# A nanobody interface on non-specific lipid-transfer protein AP10-like

## The starting complex

The target is non-specific lipid-transfer protein AP10-like, from Myrtoideae, and the binder is a nanobody.

Target sequence: MGSTTSNRQLAAKVLFFLIIMFMSSNPANSITCQDALKVILPCGPFALGTVPPPPSAACCSGAHTLASMADSTEARRTLCQCYKDIPPSVGIKPERVQQIPQYCKVDVTIPTDPHVDCSSIP

Starting nanobody: QVQLVESGGGLVQAGGSLRLSCAASGSPFSILAMGWYRQAPGKQREVVATSYESGSTNYADSVKGRFTISRDNDKNTVDLQMNNLKPEDTADYYCRAIDIDGDGFPHHYWGQGTQVTVSS

The two are predicted to dock like this:
């Protein structure tokens, strides 16, 4: 299969997953993963490993903004689950995500370990 | 540039109601979030409620069921309906907005605040 077919399948998987995350987010009265994505999108190249450290200024500003949105237990748990639900096929490198708080000087209240139980976050 | 102007604060007796309003003006690009924070004397500023462009909302536990946030995306306004007010709700209330510019860079804006005093 050519690269065009593979790109279409990846795009469809990403779109389908985003729809599922949007529709199955509950409770409905919390921050959404789409809200978080709009803020943290500039971190994409760093998290995918397509650019060298350090993360961009836009990524770091997004990380600080995301931390400010994590201002309740429900928001923190929702944001935790958003990260865990990213499909592996997207190619996010967990070690890169774990480096963002250090590089950007962000006080992290949201775990970056994808194995954490999000319901246990205070 | 975004400017936030709050209104609706004042003195109210316990059990009463107030409605705060905040309007964003200037040159916003895409306002992701508008919300309310409060700061009582000698305390840290704390979140009260946030309304996101998506329609989702978030509330501090201490105000759930009593306060309702609503947002008008066309007017770039956010209101906070505060019912069953308690003396503990006495604080300066601040409007906050997060605007995402064309480069994807989030910017935070704060209003000057409006005082709410709840007397017993």
């Amino acid at each position: 299969m050519g690269s065009t077919t593979s790109n279409r399948q990846l795009a469809a998987k990403v779109l389908f997953f985003l729809i599922i995350m949007f529709m199955s987010s509950n409770p409905a009265n919390s921050i959404t993963c789409q809200d978080a994505l709009k803020v943290i999108l500039p971190c994409g190249p760093f998290a995918l490993g397509t650019v060298p450290p350090p993360p961009s200024a836009a990524c770091c500003s997004g990380a600080h903004t995301l931390a400010s949105m994590a201002d309740s237990t429900e928001a923190r748990r929702t944001l935790c689950q958003c990260y865990k639900d990213i499909p592996p096929s997207v190619g996010i490198k967990p070690e890169r995500v774990q480096q963002i708080p250090q590089y950007c000087k962000v006080d992290v209240t949201i775990p970056t370990d994808p194995h954490v139980d999000c319901s246990s976050i205070p | 540039q975004v400017q936030l102007v709050e209104s609706g604060g004042g003195l109210v007796q316990a059990g009463g109601s107030l409605r705060l309003s905040c309007a964003a003006s200037g040159s916003p690009f895409s306002i992701l979030a508008m919300g309310w924070y409060r700061q009582a004397p000698g305390k840290q500023r704390e979140v009260v409620a946030t309304s996101y462009e998506s329609g989702s909302t978030n509330y501090a536990d201490s105000v759930k069921g009593r306060f309702t946030i609503s947002r008008d995306n066309d007017k770039n306004t956010v209101d906070l309906q505060m019912n069953n007010l308690k003396p503990e709700d006495t604080a300066d209330y601040y409007c906050r907005a997060i605007d995402i510019d064309g480069d994807g860079f989030p910017h935070h804006y704060w209003g000057q605040g409006t005082q709410v005093t709840v007397s017993s």

All structures and outcomes described here are computed, and none has been measured. Residues are numbered sequentially along each chain, without an antibody numbering scheme.

In the starting design, CDR2 lies along the target's loop at Ser30 and Ile31 and the helix that follows. Its Tyr52 rests against Ile31, Asp35 and Met69, Glu53 forms a salt bridge with Lys38, and Ser54 hydrogen-bonds to Asp35. Binder Asn58 hydrogen-bonds to Asp71 and Ser72 in another target loop. CDR3 covers the helical stretch from target Ser61 to Ser68, using Arg96, Ile98, Phe105, Pro106 and His108.

Each variant is made from, and compared with, the best design so far, called the template. Replacements always refer to the binder.

## The CDR2 strand and the CDR3 loop

With T50N and T57I, both in CDR2, predicted affinity rises. Thr50 only grazes target Asp71, whereas the longer Asn50 hydrogen-bonds to it. Ile57 loses the backbone hydrogen bond that Thr57 makes with target Ser30. Elsewhere, binder Ile100 gains contact with Lys38, while binder Leu32 loosens from Asp35 and Met69. The bond to Asp71 is a plausible source of the gain, though neither replacement is tested alone. This variant becomes the template.

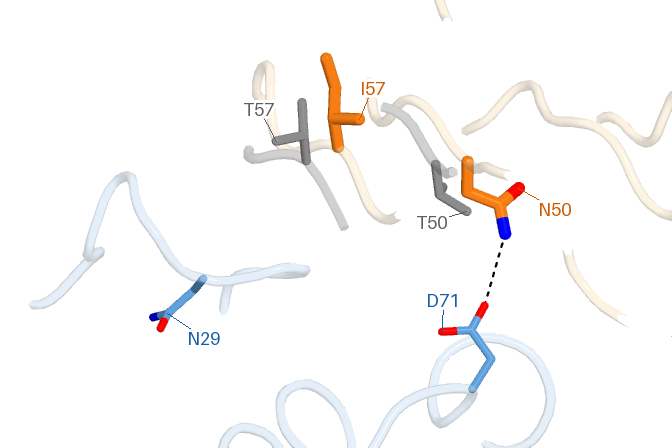
T50N and T57I near target Asn29 and Asp71, with old side chains in gray, new ones in orange and target residues in blue. The close-ups each come from a single predicted structure, whose polar contacts are dashed; the text goes by what most predictions agree on, which may be fewer bonds.

The CDR3 pair F105S and P106V lowers predicted affinity sharply. Phe105 spreads over target Ala57, Ala58 and Ser61, a surface that the small serine hardly reaches. Val106 keeps the backbone hydrogen bond to Ser61 and the contact with Thr65, but lacks proline's close fit against Ser61 and Gly62. Lost nonpolar contact and a more flexible loop may both contribute.

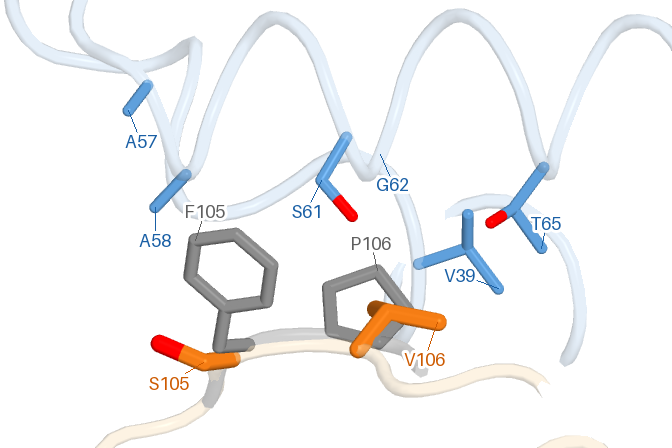
F105S and P106V with target Ala57, Ala58, Ser61, Gly62 and Thr65.

Combining L32D in CDR1 with I57M in CDR2 brings a large fall in predicted affinity. The variant cannot be placed reliably on the target, so its contacts are unknown. In the template both positions touch the target only lightly, but Leu32 lies near target Asp35, where another carboxylate could be repelled.

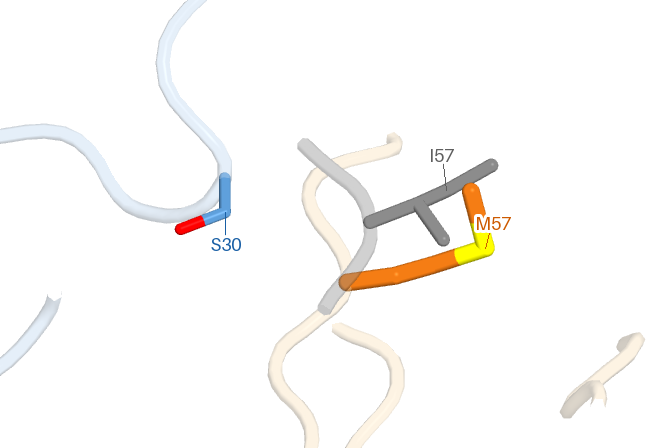
I57M beside target Ser30.

Predicted affinity falls with I57W in CDR2 and I100M in CDR3. The tryptophan lies against target Pro27, Ala28 and Asn29, and hydrogen bonds form to the backbone of Ala28 and Ser30. Met100 meets Val39 in place of Lys38, and binder Pro106 loses contact with Gly62. The added loop contacts evidently do not offset whatever the pair costs.

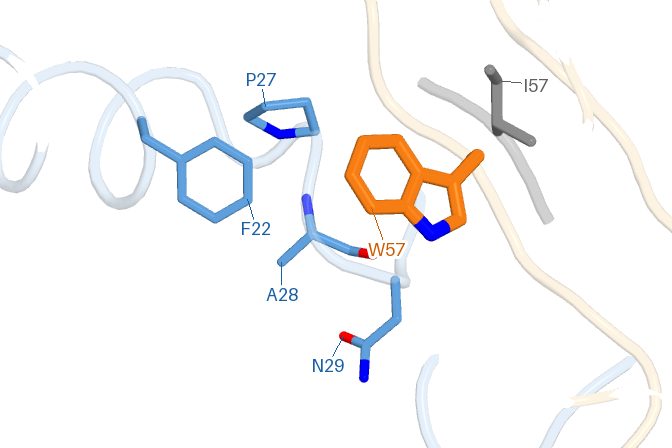
I57W with target Phe22, Pro27, Ala28 and Asn29.

S56N in CDR2, together with G104I in CDR3, also lowers predicted affinity. Both original residues make only marginal contact in this template. Asn56 meets target Ile31 and hydrogen-bonds to Thr32, while Ile104 reaches Leu41 and Pro42. These gains do not explain the decline, although losing glycine's backbone freedom could strain CDR3.

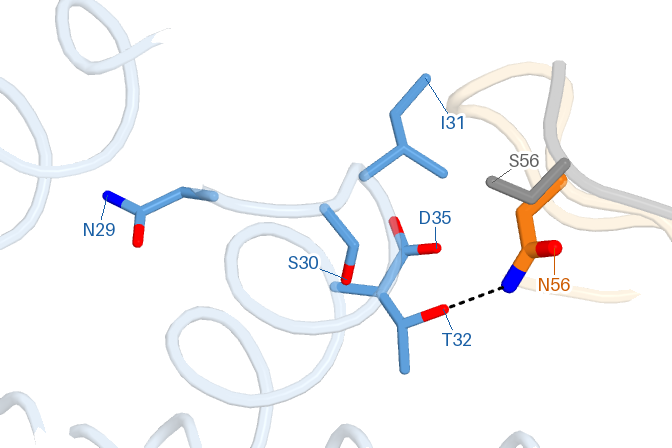
S56N among target Asn29, Ser30, Ile31, Thr32 and Asp35.

When the reversion I57T accompanies N58L, predicted affinity drops steeply. Thr57, like the isoleucine, merely brushes target Asn29 and Ser30, and its original backbone bond does not return. Leu58 trades the asparagine's hydrogen bond to Asp71 for contact with Ala75. That trade removes a polar partner from an acidic residue, but the effects of the two replacements cannot be separated here.

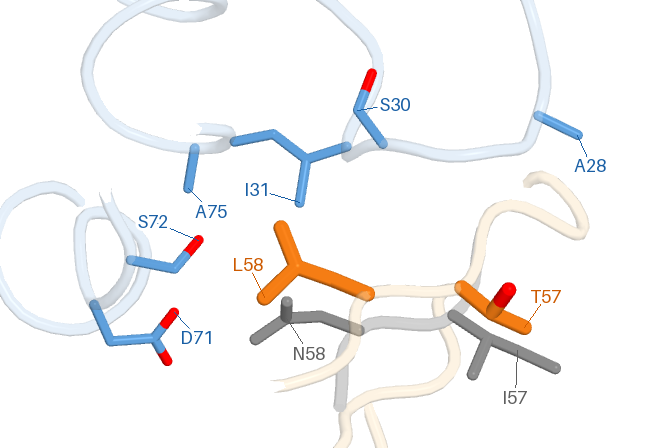
I57T and N58L with target Ser30, Ile31, Asp71, Ser72 and Ala75.

## Binder positions 58, 105 and 106

F105R with P106V produces a large fall in predicted affinity. Arg105 makes only glancing contact with target Ala58, leaving the patch under the phenyl ring mostly uncovered. Val106 touches Val39 and Thr65 and retains the backbone bond to Ser61, but again loses the fit against Gly62. The two variants containing Val106 thus fare similarly, with very different residues at 105.

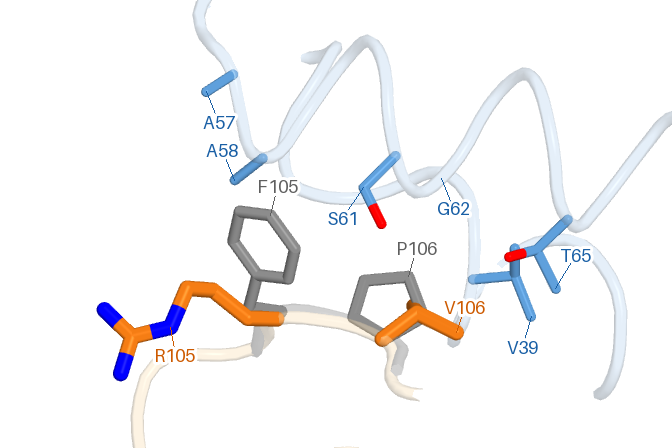
F105R and P106V with target Val39, Ala57, Ala58, Ser61, Gly62 and Thr65.

Pairing N58R with F105R leaves predicted affinity about unchanged, and the template stays. Arg58 replaces the asparagine's bond to target Asp71 with a salt bridge, and hydrogen-bonds to the Asp71 backbone and to Ser72. Arg105 now lies against Ala58 and Ser61 and hydrogen-bonds to Ser61, while Pro106 loses its own bond to that residue. Tolerance of Arg105 here suggests that removing Pro106 drives the earlier losses, though Arg58 could be masking a cost.

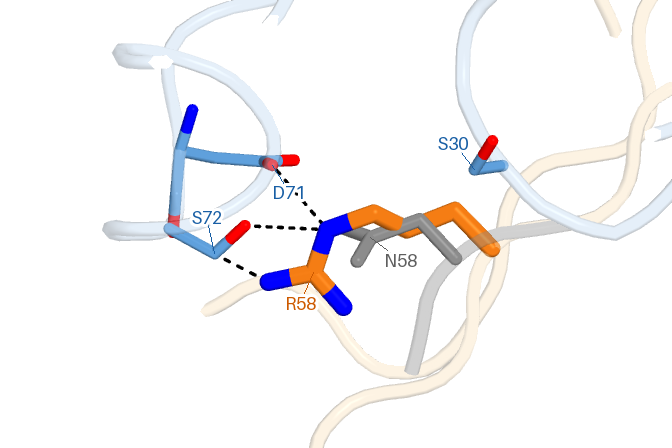
N58R with target Ser30, Asp71 and Ser72.

On its own, F105I raises predicted affinity. The isoleucine keeps contact with target Ala58 but gives up the ring's contacts with Ala57 and Ser61, so contact extent does not explain the gain. A compact, branched side chain may sit more easily on this patch of small residues, or favor a suitable CDR3 shape. The replacement is carried into the template.

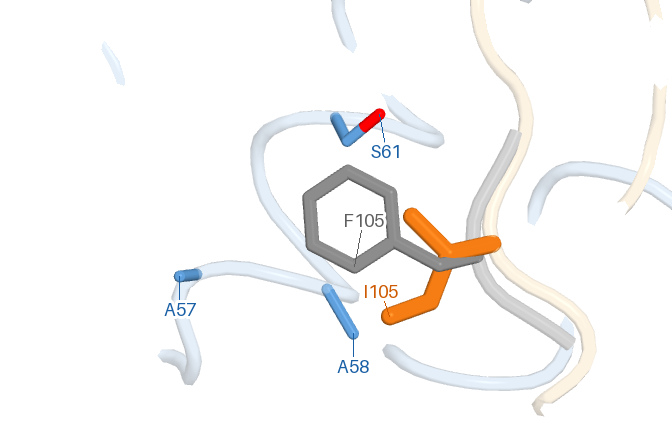
F105I beside target Ala57, Ala58 and Ser61.

The single replacement N58L makes predicted affinity fall. In the updated template, Asn58 no longer holds a steady hydrogen bond and sits loosely among target Ser30, Ile31, Met69, Asp71, Ser72 and Ala75. Leucine makes firmer contact with Ser30 and Ala75, but may be less suited than an amide to these partly polar surroundings.

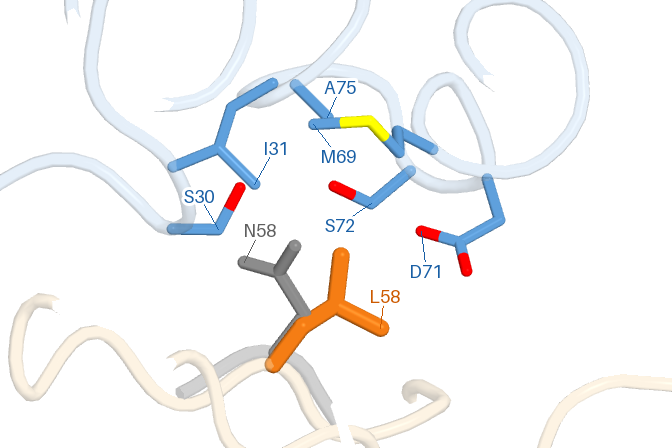
N58L among target Ser30, Ile31, Met69, Asp71, Ser72 and Ala75.

## Around target Asp35 and Thr65

With Y52F and S54N in CDR2, predicted affinity falls far below the template's, and no dependable binding geometry emerges. Tyr52 normally rests on target Ile31, Asp35 and Met69, while Ser54 hydrogen-bonds to Asp35. The pair removes the hydroxyl from each position and enlarges residue 54, and any of these changes could upset a close fit around the aspartate.

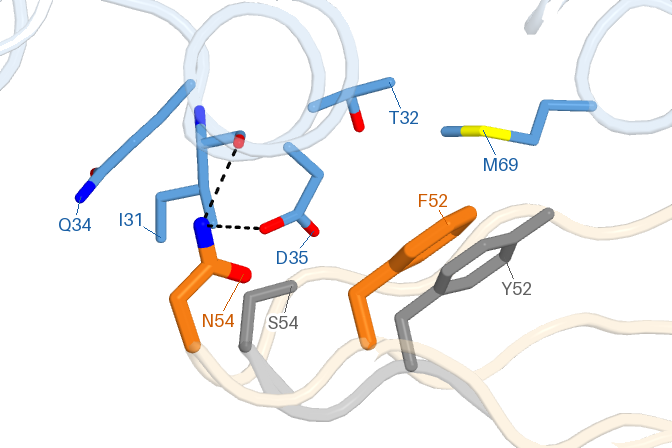
Y52F and S54N with target Ile31, Thr32, Gln34, Asp35 and Met69.

S54T and S56E likewise cause a steep fall in predicted affinity and leave the binder's placement uncertain. In this template, Ser54 bonds to target Asp35 and Ser56 to the backbone of Ser30. Threonine keeps a hydroxyl but adds a methyl group, and glutamate brings bulk and negative charge near Asp35. Crowding or repulsion is plausible, but no reliable structure distinguishes them.

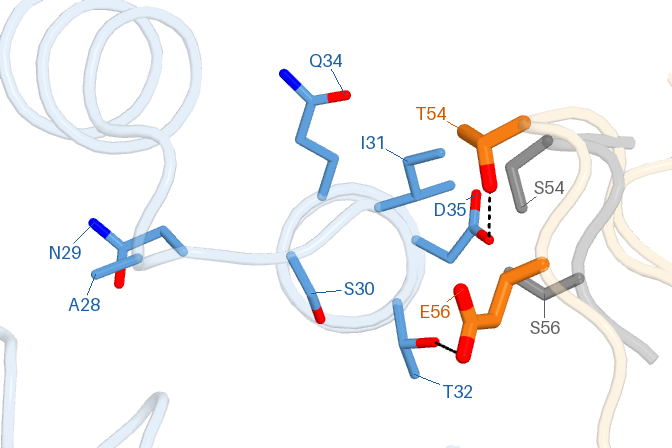
S54T and S56E with target Ser30, Ile31, Thr32, Gln34 and Asp35.

For N58L combined with H108R in CDR3, predicted affinity rises. Arg108 preserves the histidine's hydrogen bond and contact with target Thr65 and extends to His64. Leu58 now rests against Ile31. Binder Tyr37, in the framework, gains a hydrogen bond to Asp71, and binder Ile98 gains contact with Met69. Because N58L alone is unfavorable on the same template, the gain points to H108R, acting either independently or together with the leucine. Both replacements enter the template.

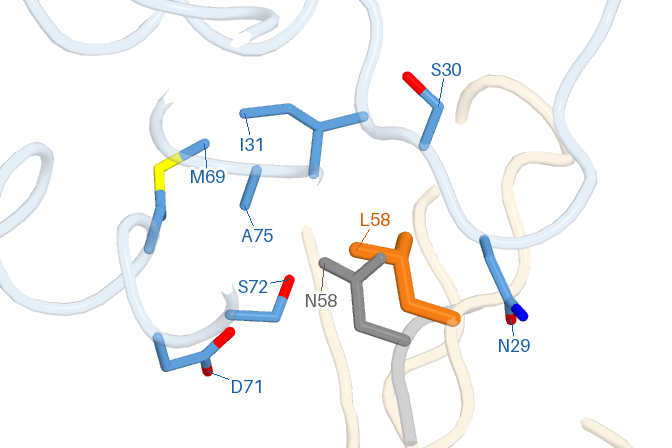
N58L with target Ser30, Ile31, Met69, Asp71, Ser72 and Ala75.

Y52I in CDR2 and G104K in CDR3 send predicted affinity sharply down. Ile52 still meets target Ile31 and Asp35 but no longer reaches Met69. Lys104, like the glycine, scarcely touches Pro42, and binder Ile100 loses contact with Lys38. The shorter residue at 52 may leave a gap, while the lysine may alter the loop or repel target Lys38.

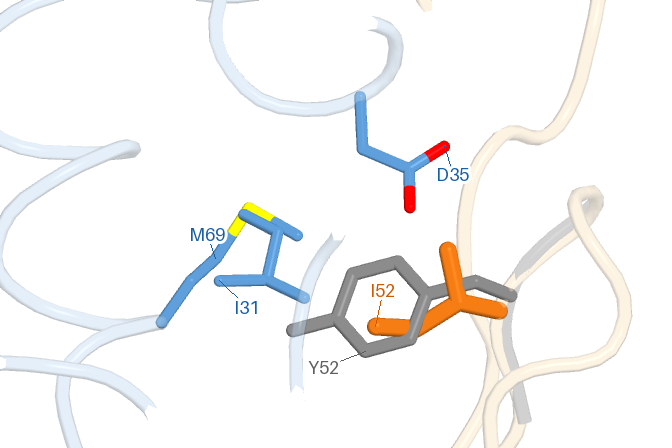
Y52I with target Ile31, Asp35 and Met69.

## CDR3 and the edges of the site

Predicted affinity holds roughly level with I105F and R108Q, and the template is retained. Phe105 recovers its contacts with target Ala57 and Ser61. Gln108 stays against Thr65 but loses His64 and moves its hydrogen bond to Ser68, while binder Pro106 loses contact with Thr65. A positive charge at 108 therefore appears dispensable, at least alongside Phe105.

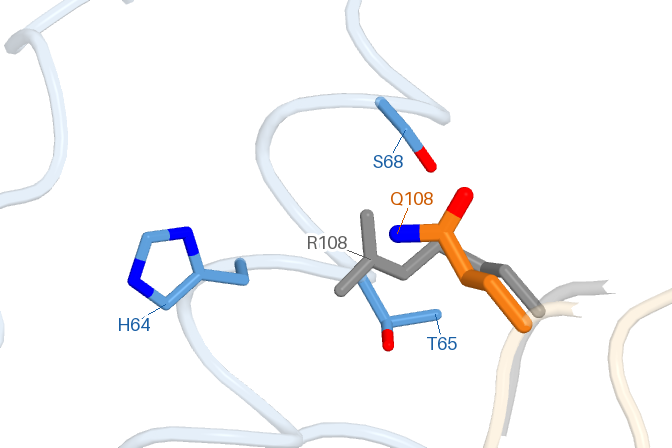
R108Q with target His64, Thr65 and Ser68.

A large fall in predicted affinity follows E53Y and Y59Q in CDR2. The salt bridge from Glu53 to target Lys38 disappears, and the tyrosine only skims the lysine. Position 59 has no lasting target contact in either form. Losing the charge pair is the visible explanation, but an indirect effect of Y59Q remains possible.

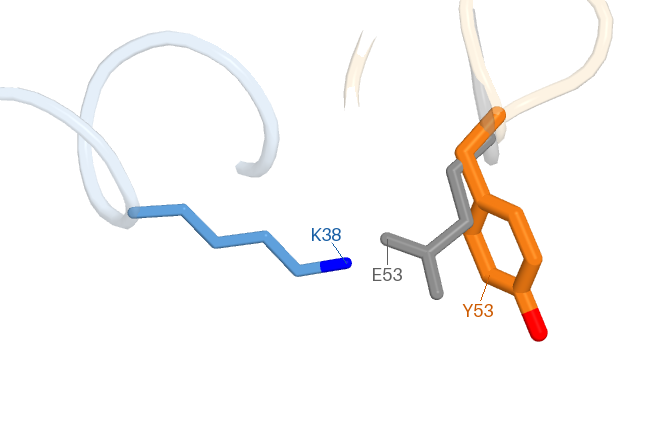
E53Y beside target Lys38.

Y59Q paired with I98L in CDR3 also lowers predicted affinity greatly. Leu98 touches target Thr65 and Met69 just as isoleucine does, and Gln59 again stays clear of the target, so the contacts do not account for the result. Y59Q is common to this variant and the previous one, which suggests that Tyr59 may support the binder's own structure. Altered branching at 98 could also matter.

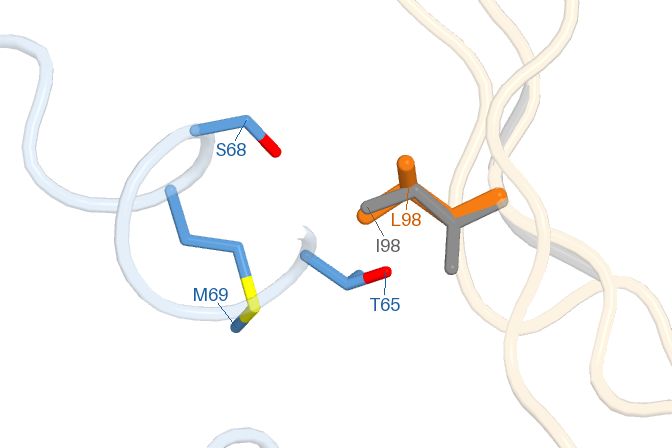
I98L with target Thr65, Ser68 and Met69.

F29S in CDR1 makes essentially no difference to predicted affinity. Neither phenylalanine nor serine maintains contact with the target, consistent with a position outside the interface. The template keeps Phe29.

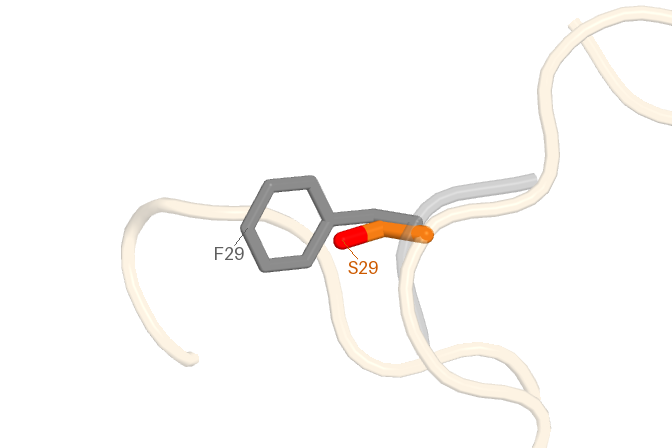
F29S, with no target residue close enough to be drawn.

## The assembled interface

The best design overall carries T50N, T57I, N58L, F105I and H108R. Its predicted affinity is far higher than that of the starting nanobody, and its interface is modelled with confidence.

Final nanobody: QVQLVESGGGLVQAGGSLRLSCAASGSPFSILAMGWYRQAPGKQREVVANSYESGSILYADSVKGRFTISRDNDKNTVDLQMNNLKPEDTADYYCRAIDIDGDGIPHRYWGQGTQVTVSS

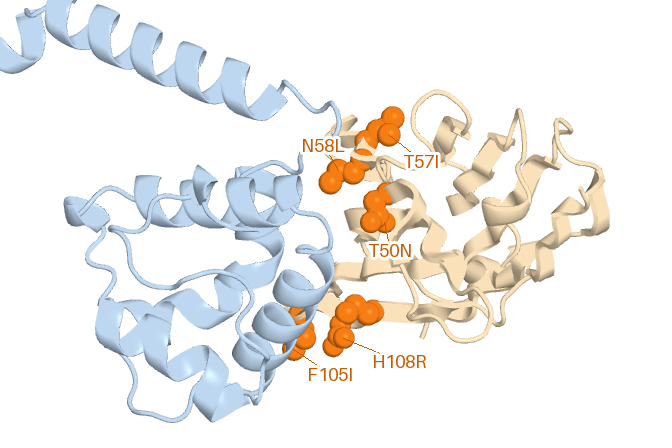
The whole final complex, with the target in pale blue, the binder in pale orange and side chains that differ from the start as orange spheres.

## What the target asks of a binder

Around target Ile31, Asp35 and Lys38, the predictions favor the original CDR2 chemistry: Tyr52 reaching across to Met69, an acidic residue at 53 for Lys38, and small hydroxyl side chains at 54 and 56 for Asp35 and the Ser30 backbone. Every variant that alters these positions loses predicted affinity, although each carries two replacements.

At target Asp71, the favored arrangement supplies hydrogen-bond donors, here binder Asn50 and Tyr37, with Val47 alongside. Binder Ile57 accompanies the Asn50 gain while making little contact itself. Leu58 is favorable only in the variant that also introduces Arg108.

Along the helix from target Ala58 to Met69, the predictions favor a compact hydrophobic isoleucine at binder position 105, proline at 106 against Gly62, and a long polar side chain at 108 beside Thr65. Binder Arg96 bonds to Ser68, Ile98 covers Thr65 and Met69, and Ile100 rests against Lys38 on the neighboring helix.

The paired variants argue for avoiding new acidic residues near target Asp35 and for leaving binder Gly104, Pro106 and Tyr59 in place, even though Tyr59 makes no steady contact. Added contact is not sufficient in itself: variants with larger side chains reaching toward target Pro27 or Pro42 touch more of the target there, yet have lower predicted affinity.